Our starting design is a 72-residue, four-helix minibinder lying against a largely helical surface of glutaredoxin-1 from Steinernema carpocapsae.

Target: MLLSEADFNVYNSQLAKSLSKQSNSRSQPLEQAQARSNISDATLLIMSSVFSRLSALFSTRASAARSPETMASVKSYVDELIASKKVVVFSKSYCPYCHKAKAALESFNLAPGAMDWIEIEQREDMGAIQDYMAEITGGRSVPRVFINGKFLGGGDDTVAAKKNGSLEAKLKEAGLL

Starting design: SVIEEFLQFLREELPGELSEEEMEREVDILRDQMSQLSDEFVRVMLQALRRMRRRGASREEYHRFNDRMARQ

The two are predicted to dock like this:
Amino acid sequence: MLLSEADFNVYNSQLAKSLSKQSNSRSQPLEQAQARSNISDATLLIMSSVFSRLSALFSTRASAARSPETMASVKSYVDELIASKKVVVFSKSYCPYCHKAKAALESFNLAPGAMDWIEIEQREDMGAIQDYMAEITGGRSVPRVFINGKFLGGGDDTVAAKKNGSLEAKLKEAGLL
Amino acid sequence: SVIEEFLQFLREELPGELSEEEMEREVDILRDQMSQLSDEFVRVMLQALRRMRRRGASREEYHRFNDRMARQ
């Protein structure tokens, strides 16, 4: 099953639960099929409009126009950086999840220059970098954290790795602690 | 508010091809649209997108999900 199918099923289940709370008359299996019929036409149109606008905003039209040369250049840049540096993080300066990942990594008082922190939002190749991140890590969101040439995860993963001790272990393996 | 949480999520996730001015115009349009929904519906929509982010959804996956929801 595609990942989008699972997301679709979870969304519809959560929507049915929300409608059940409003009605107070729910019995479980049959009411999921009936829940959508209870949403007003005006509400459905507004929700559809929001989703349509989001779909357009996440469109890859600009990404689809990227040249093979641009993607090859980004691949070379990212692969060489990840392979040559002990800690690499692709980030956007305004992202709260990136701030959380940075705080987690900086709590270990790493030596100056131990971590290569790349803010991508002002780069012309930002979208190409994020598309390549999706290819090699399964996601385009920032942060993308790499330690010793291996993908650690995003912001939540980095915070969780600090809490469970695995972040410290990975930094020790890389020779940074 | 849940609407402002949703808008902050979008600022974090939306493609970088948008300028800061374009981003804020899109955010304002979405704020107006979502203000016509109950907070519970906005929360359900946001939770779905947050789950997708947690599992590392690609831009294409976000696009397909939202496109499918729009047609539903």

The binder covers a hydrophobic stretch of the target, including Met47, Val50, Phe51, Leu54 and Phe58, while its third and fourth helices also reach target Asp7, Phe8 and Tyr11. All structures and binding outcomes here are computer predictions, not measurements. Each round makes replacements in the best binder design so far.

We begin with Met34→Tyr and Leu37→Val. Met34 rests on target Val50, and Leu37, in a loop, on target Ile46 and Met47. Is this variant a stronger binder? No, it is predicted to be far weaker. No reliable pose emerges; perhaps this patch accommodates the bulkier ring or shorter branch poorly.

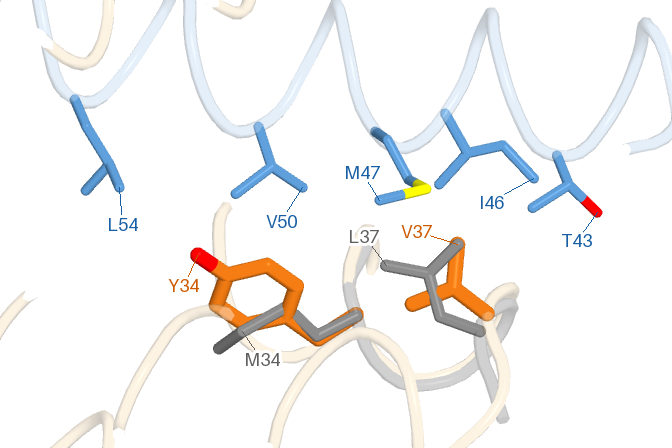
Leu37→Val and Met34→Tyr are overlaid on the earlier pose, with old side chains gray, new ones orange, and target residues, including Ile46, Met47 and Val50, blue. Only one of the repeated predictions is pictured each time, with dashes for its possible hydrogen bonds; only those that persist from model to model count as bonds in the text.

Binder Phe6 touches target Leu54, binder Arg11 grazes target Tyr94, and binder Arg68 meets target Glu5 and Phe8. Do Phe6→Ile, Arg11→Tyr and Arg68→Gln improve binding, or are they a liability? They are a predicted liability. Placement becomes uncertain, though losing the Arg68 salt bridge could contribute.

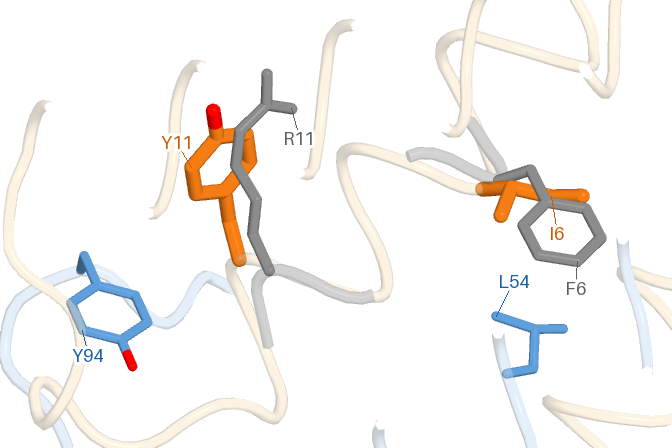
Arg11→Tyr and Phe6→Ile are overlaid on the earlier pose beside target Leu54 and Tyr94.

Binder Glu13 and Tyr62 lean on target Phe58, while binder Gly56 makes no lasting contact and Asp67 brushes target Ser55. How would you rate Glu13→Tyr, Gly56→Leu, Tyr62→Phe and Asp67→Ser? Very harmful, by prediction. Without a dependable pose we can only speculate that the loop needs glycine's flexibility.

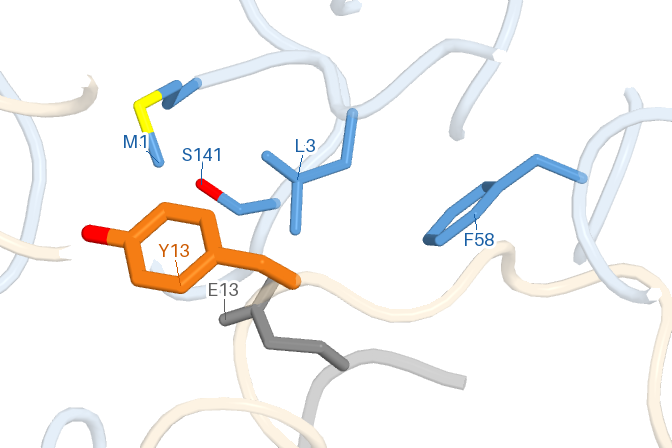
Glu13→Tyr appears with target Met1, Leu3, Phe58 and Ser141.

Suppose we introduce Pro15→Glu, Ile29→Phe and Gln33→Met. The proline touches target Leu57 and Phe58, the isoleucine target Arg53, and the glutamine target Val50. What happens to binding? Predicted binding stays about level, so we keep the starting design. The new residues meet target Tyr94, Arg53 and Ile46 respectively, apparently an even trade.

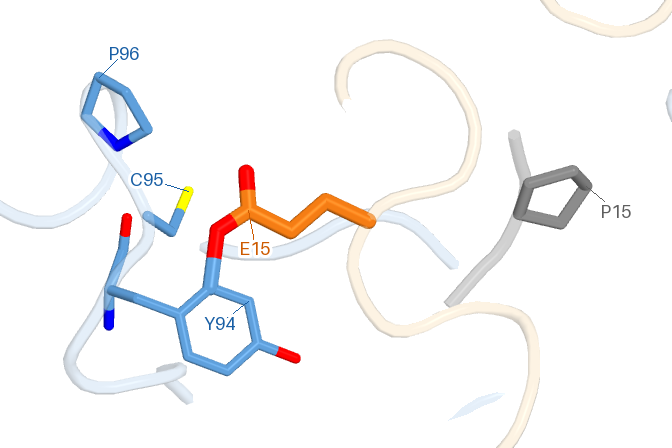
Pro15→Glu is shown near target Tyr94, Cys95 and Pro96, with the old binder superimposed.

Binder Glu17 pairs with target Arg66, and binder Arg59 lies on target Phe58, near the target's Arg66 and Arg140. Binder Leu30 and Asn66 both touch the patch around target Leu54. Would switching to Glu17→Val, Leu30→Phe, Arg59→Ser and Asn66→Ala improve our design? Yes, a predicted improvement, and all four carry forward.

The pose shifts. Val17 meets target Thr60 and Arg61, Phe30 extends to target Leu57, Ala66 sits on target Leu54 and Ser55, and Ser59 hydrogen-bonds to target Arg61 and Glu124. Less repulsion between positive charges and broader hydrophobic coverage are plausible reasons, though we cannot separate them.

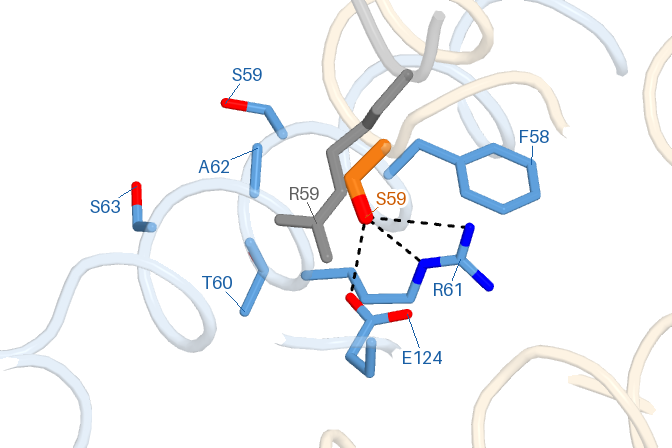
Arg59→Ser is drawn with target Phe58, Arg61, Ala62 and Glu124.

Binder Phe9 has no regular partner on the target, and binder Arg51 rests against target Val10. Would Phe9→Gln and Arg51→Ile help or hurt? They hurt badly in the prediction, leaving no trustworthy pose. The phenylalanine may support the binder's own fold, and isoleucine lacks arginine's reach and charge.

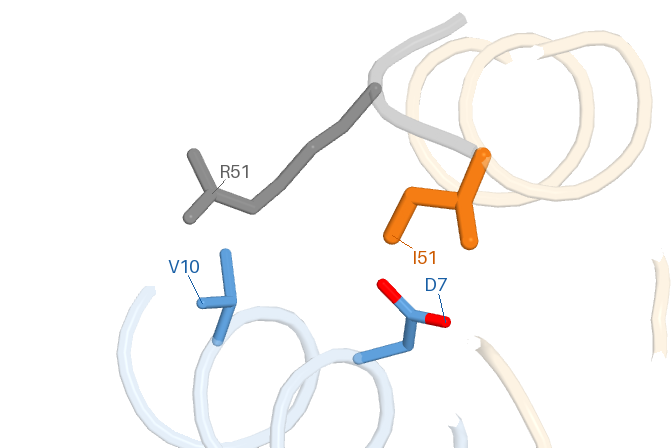
Arg51→Ile is overlaid on the earlier pose beside target Asp7 and Val10.

Now take Phe41→Leu and Arg71→Asn. Phe41, on the third helix, contacts target Leu15, Leu19, Thr43 and Met47, while Arg71 has no steady partner. Does this variant bind more strongly than the best design so far? Yes, it is predicted to, and we keep both replacements. Leu41 retains only target Met47, and Asn71 finds target Tyr94. A smaller side chain may let the helices settle more comfortably.

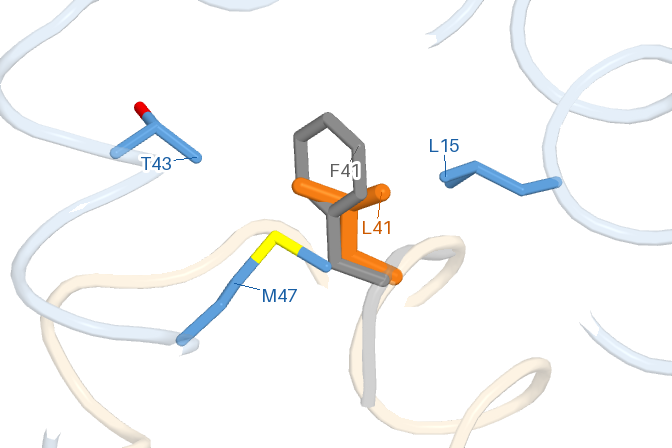
Phe41→Leu is shown near target Leu15, Thr43 and Met47, with the old binder superimposed.

Binder Phe6 and Ala66 share target Leu54, and binder Glu60 forms a salt bridge with target Arg66. Are Phe6→Glu, Glu60→Val and Ala66→Leu an asset or a liability? A liability, as modelled. Leu66 adds target Phe51 and Phe58, but Glu6 disengages and Val60 cannot form the bridge. Those losses, or crowding by leucine, may outweigh the extra packing.

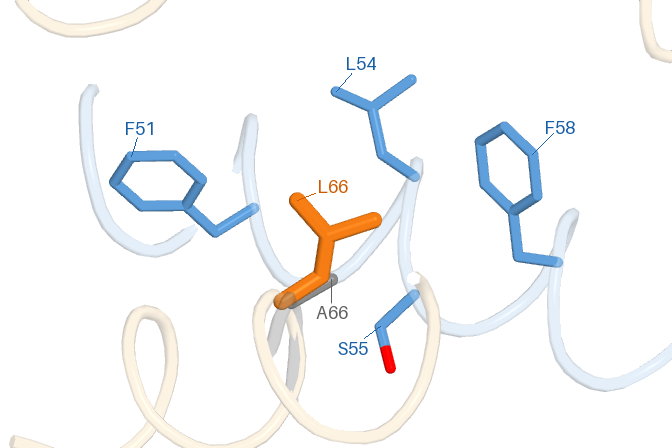
Ala66→Leu appears among target Phe51, Leu54, Ser55 and Phe58.

Binder Arg51 and Arg68 pair with target Asp7 and Glu5 respectively. Binder Glu61 skims target Leu3, and binder Met69 nestles among target Phe8, Tyr11 and Phe51. How should we rate Arg51→Met, Glu61→Ile, Arg68→Ile and Met69→Ser? Strongly harmful to predicted binding. In a shifted pose, both isoleucines touch target Phe8 and Ser69 hydrogen-bonds to target Tyr11. That probably repays little of the cost of removing salt bridges and placing a hydroxyl in greasy surroundings.

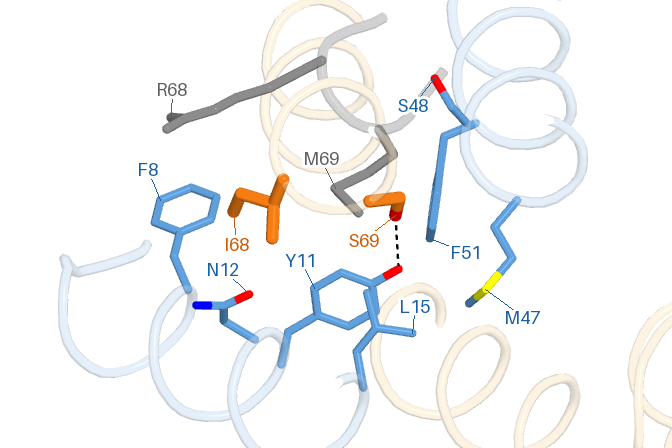
Met69→Ser and Arg68→Ile are shown near target Phe8, Tyr11 and Phe51, with the old binder superimposed.

Binder Phe30 spans target Val50, Arg53, Leu54 and Leu57. Binder Glu60 pairs with target Arg66, and binder Phe65 covers target Asp7, Phe8 and Tyr11. What happens with Phe30→Ile, Glu60→Ser and Phe65→Ile? Predicted binding falls sharply. No pose is convincing, but isoleucine may be a poor substitute for broad, flat rings.

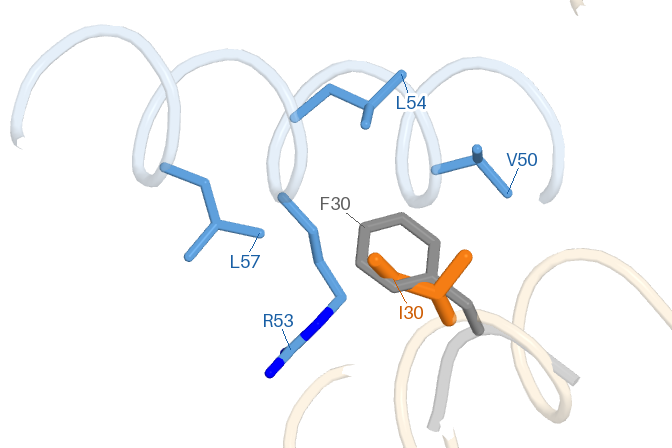
Phe30→Ile is overlaid on the earlier pose beside target Val50, Arg53, Leu54 and Leu57.

Consider Phe30→Leu at that same patch, with Leu41→Asn and Val44→Ala. Leu41 touches target Met47, and Val44 touches target Tyr11, Gln14 and Leu15. Would this swap move us forward? No, it is a predicted setback. Leu30 misses target Leu54 and Leu57, Asn41 stays on target Met47, and Ala44 hardly reaches the target, suggesting that too little hydrophobic surface is buried.

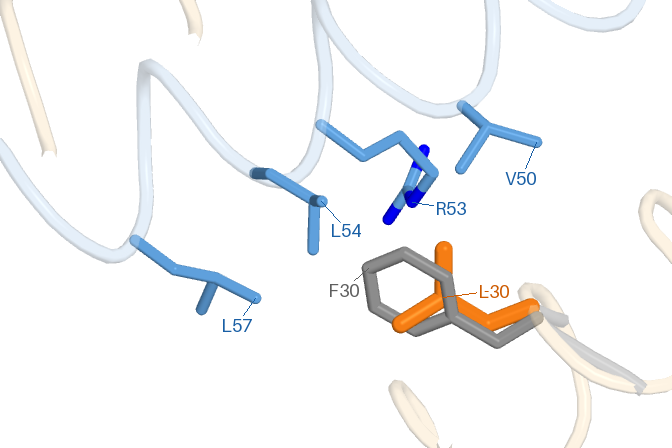
Phe30→Leu is drawn with target Val50, Arg53, Leu54 and Leu57.

Binder Leu41 again rests on target Met47, and binder Leu49 grazes target Leu54. Binder Ala70 tucks against target Phe51 and Ser52, its backbone hydrogen-bonded to target Ser48. Would Leu41→Pro, Leu49→Asn and Ala70→Asn help or hurt? They are predicted to hurt greatly. The binder finds no clear placement; proline may disrupt its third helix, and the asparagines may spoil close packing.

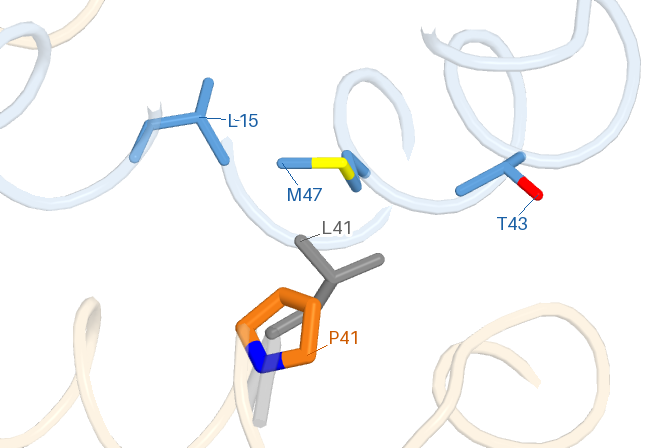
Leu41→Pro is overlaid on the earlier pose beside target Leu15, Thr43 and Met47.

This round brings Val44→Leu, Ser58→Thr and Met69→Ala. Val44 meets target Tyr11, Gln14 and Leu15, Ser58 has no stable contact, and Met69 meets target Phe8, Tyr11 and Phe51. Is the variant a stronger binder? Yes, stronger by prediction, and all three stay. Leu44 lies on target Gln14, which now also hydrogen-bonds to binder Arg51. Thr58 remains unengaged, and Ala69 keeps target Phe8 and Phe51. Leucine and alanine both suit helices, but the contacts alone do not explain the gain.

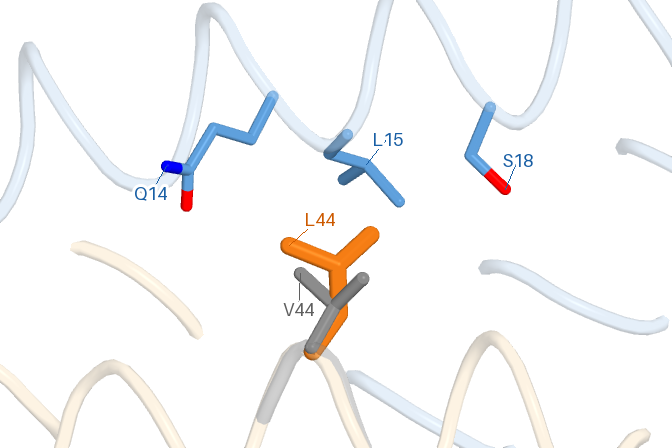
Val44→Leu is shown near target Gln14, Leu15 and Ser18, with the old binder superimposed.

With binder Thr58 and Ala69 placed as just described, and binder Asp67 brushing target Ser55, do Thr58→Val, Asp67→Phe and Ala69→Val improve binding or burden it? They are a severe predicted liability. We get no credible pose. Valine's branching may strain the fourth helix, and phenylalanine removes a potentially useful charge.

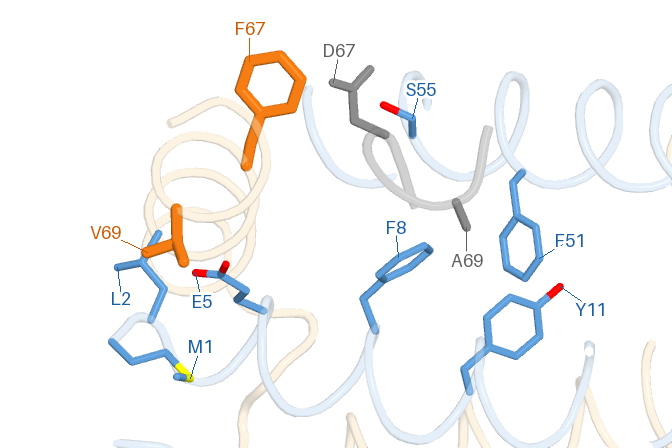
Ala69→Val and Asp67→Phe appear with target Phe8, Tyr11, Phe51 and Ser55.

On the binder's second helix, Glu24 and Val27 make no persistent contact, while Glu26 forms a salt bridge with target Arg53. How would you rate Glu24→Gln, Glu26→Asn and Val27→Leu? Beneficial, the prediction says, and they are retained. Asn26 hydrogen-bonds to target Arg53 and touches target Leu57, while binder Phe6 and Leu10 return to target Leu54. A neutral partner apparently satisfies the arginine, and the helices may pack better.

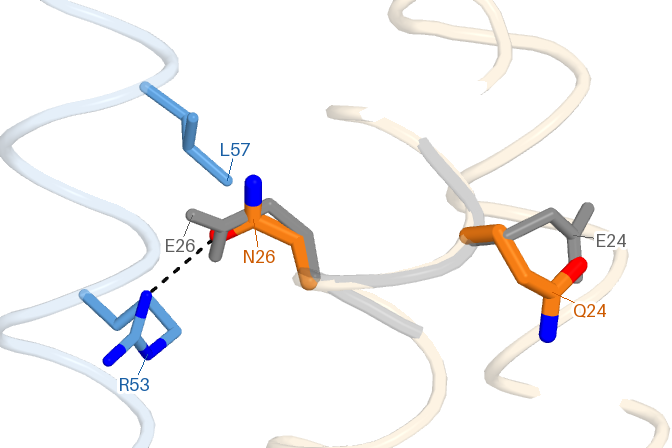
Glu26→Asn and Glu24→Gln are shown with target Arg53 and Leu57, with the old binder superimposed.

That round gives the best design overall, predicted to bind far better than the start: SVIEEFLQFLREELPGVLSEEEMQRNLDIFRDQMSQLSDELVRLMLQALRRMRRRGATSEEYHRFADRAANQ

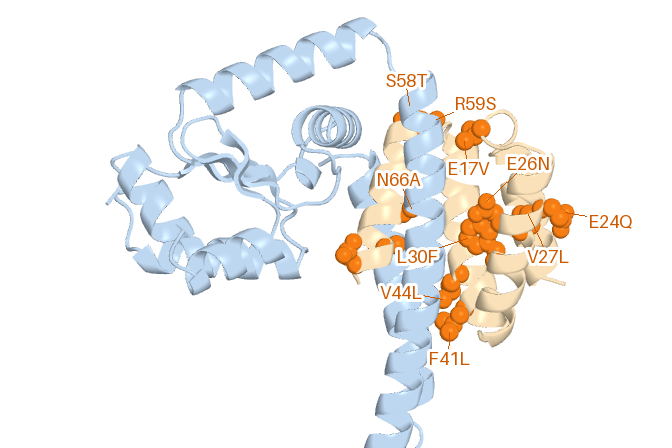
The final complex shows the target in pale blue and the binder in pale orange, with side chains changed from the start as orange spheres.

So what does this target want? The predictions favor a hydrophobic center: binder Phe30 across target Val50, Leu54 and Leu57, binder Phe65 against target Phe8, Tyr11 and Phe51, and binder leucines 37 and 41 on target Met47. They favor leucine at binder position 44, beside target Gln14, and small alanines at 66, 69 and 70, where the fourth helix meets the target.

Around that center they favor complementary polar groups: binder Asn26 with target Arg53, binder Glu13 and Ser59 with target Arg61, binder Glu60 and Asp67 with target Arg66 and Lys92 respectively, and binder Arg55 with target Asp7.

Because replacements always come in groups, each preference remains an inference. With that caution, the predictions argue against shrinking the binder's rings at 30 and 65, giving up Phe6, Arg51 or Arg68, putting proline in the third helix, or placing a positive charge at 59 beside the target's arginines.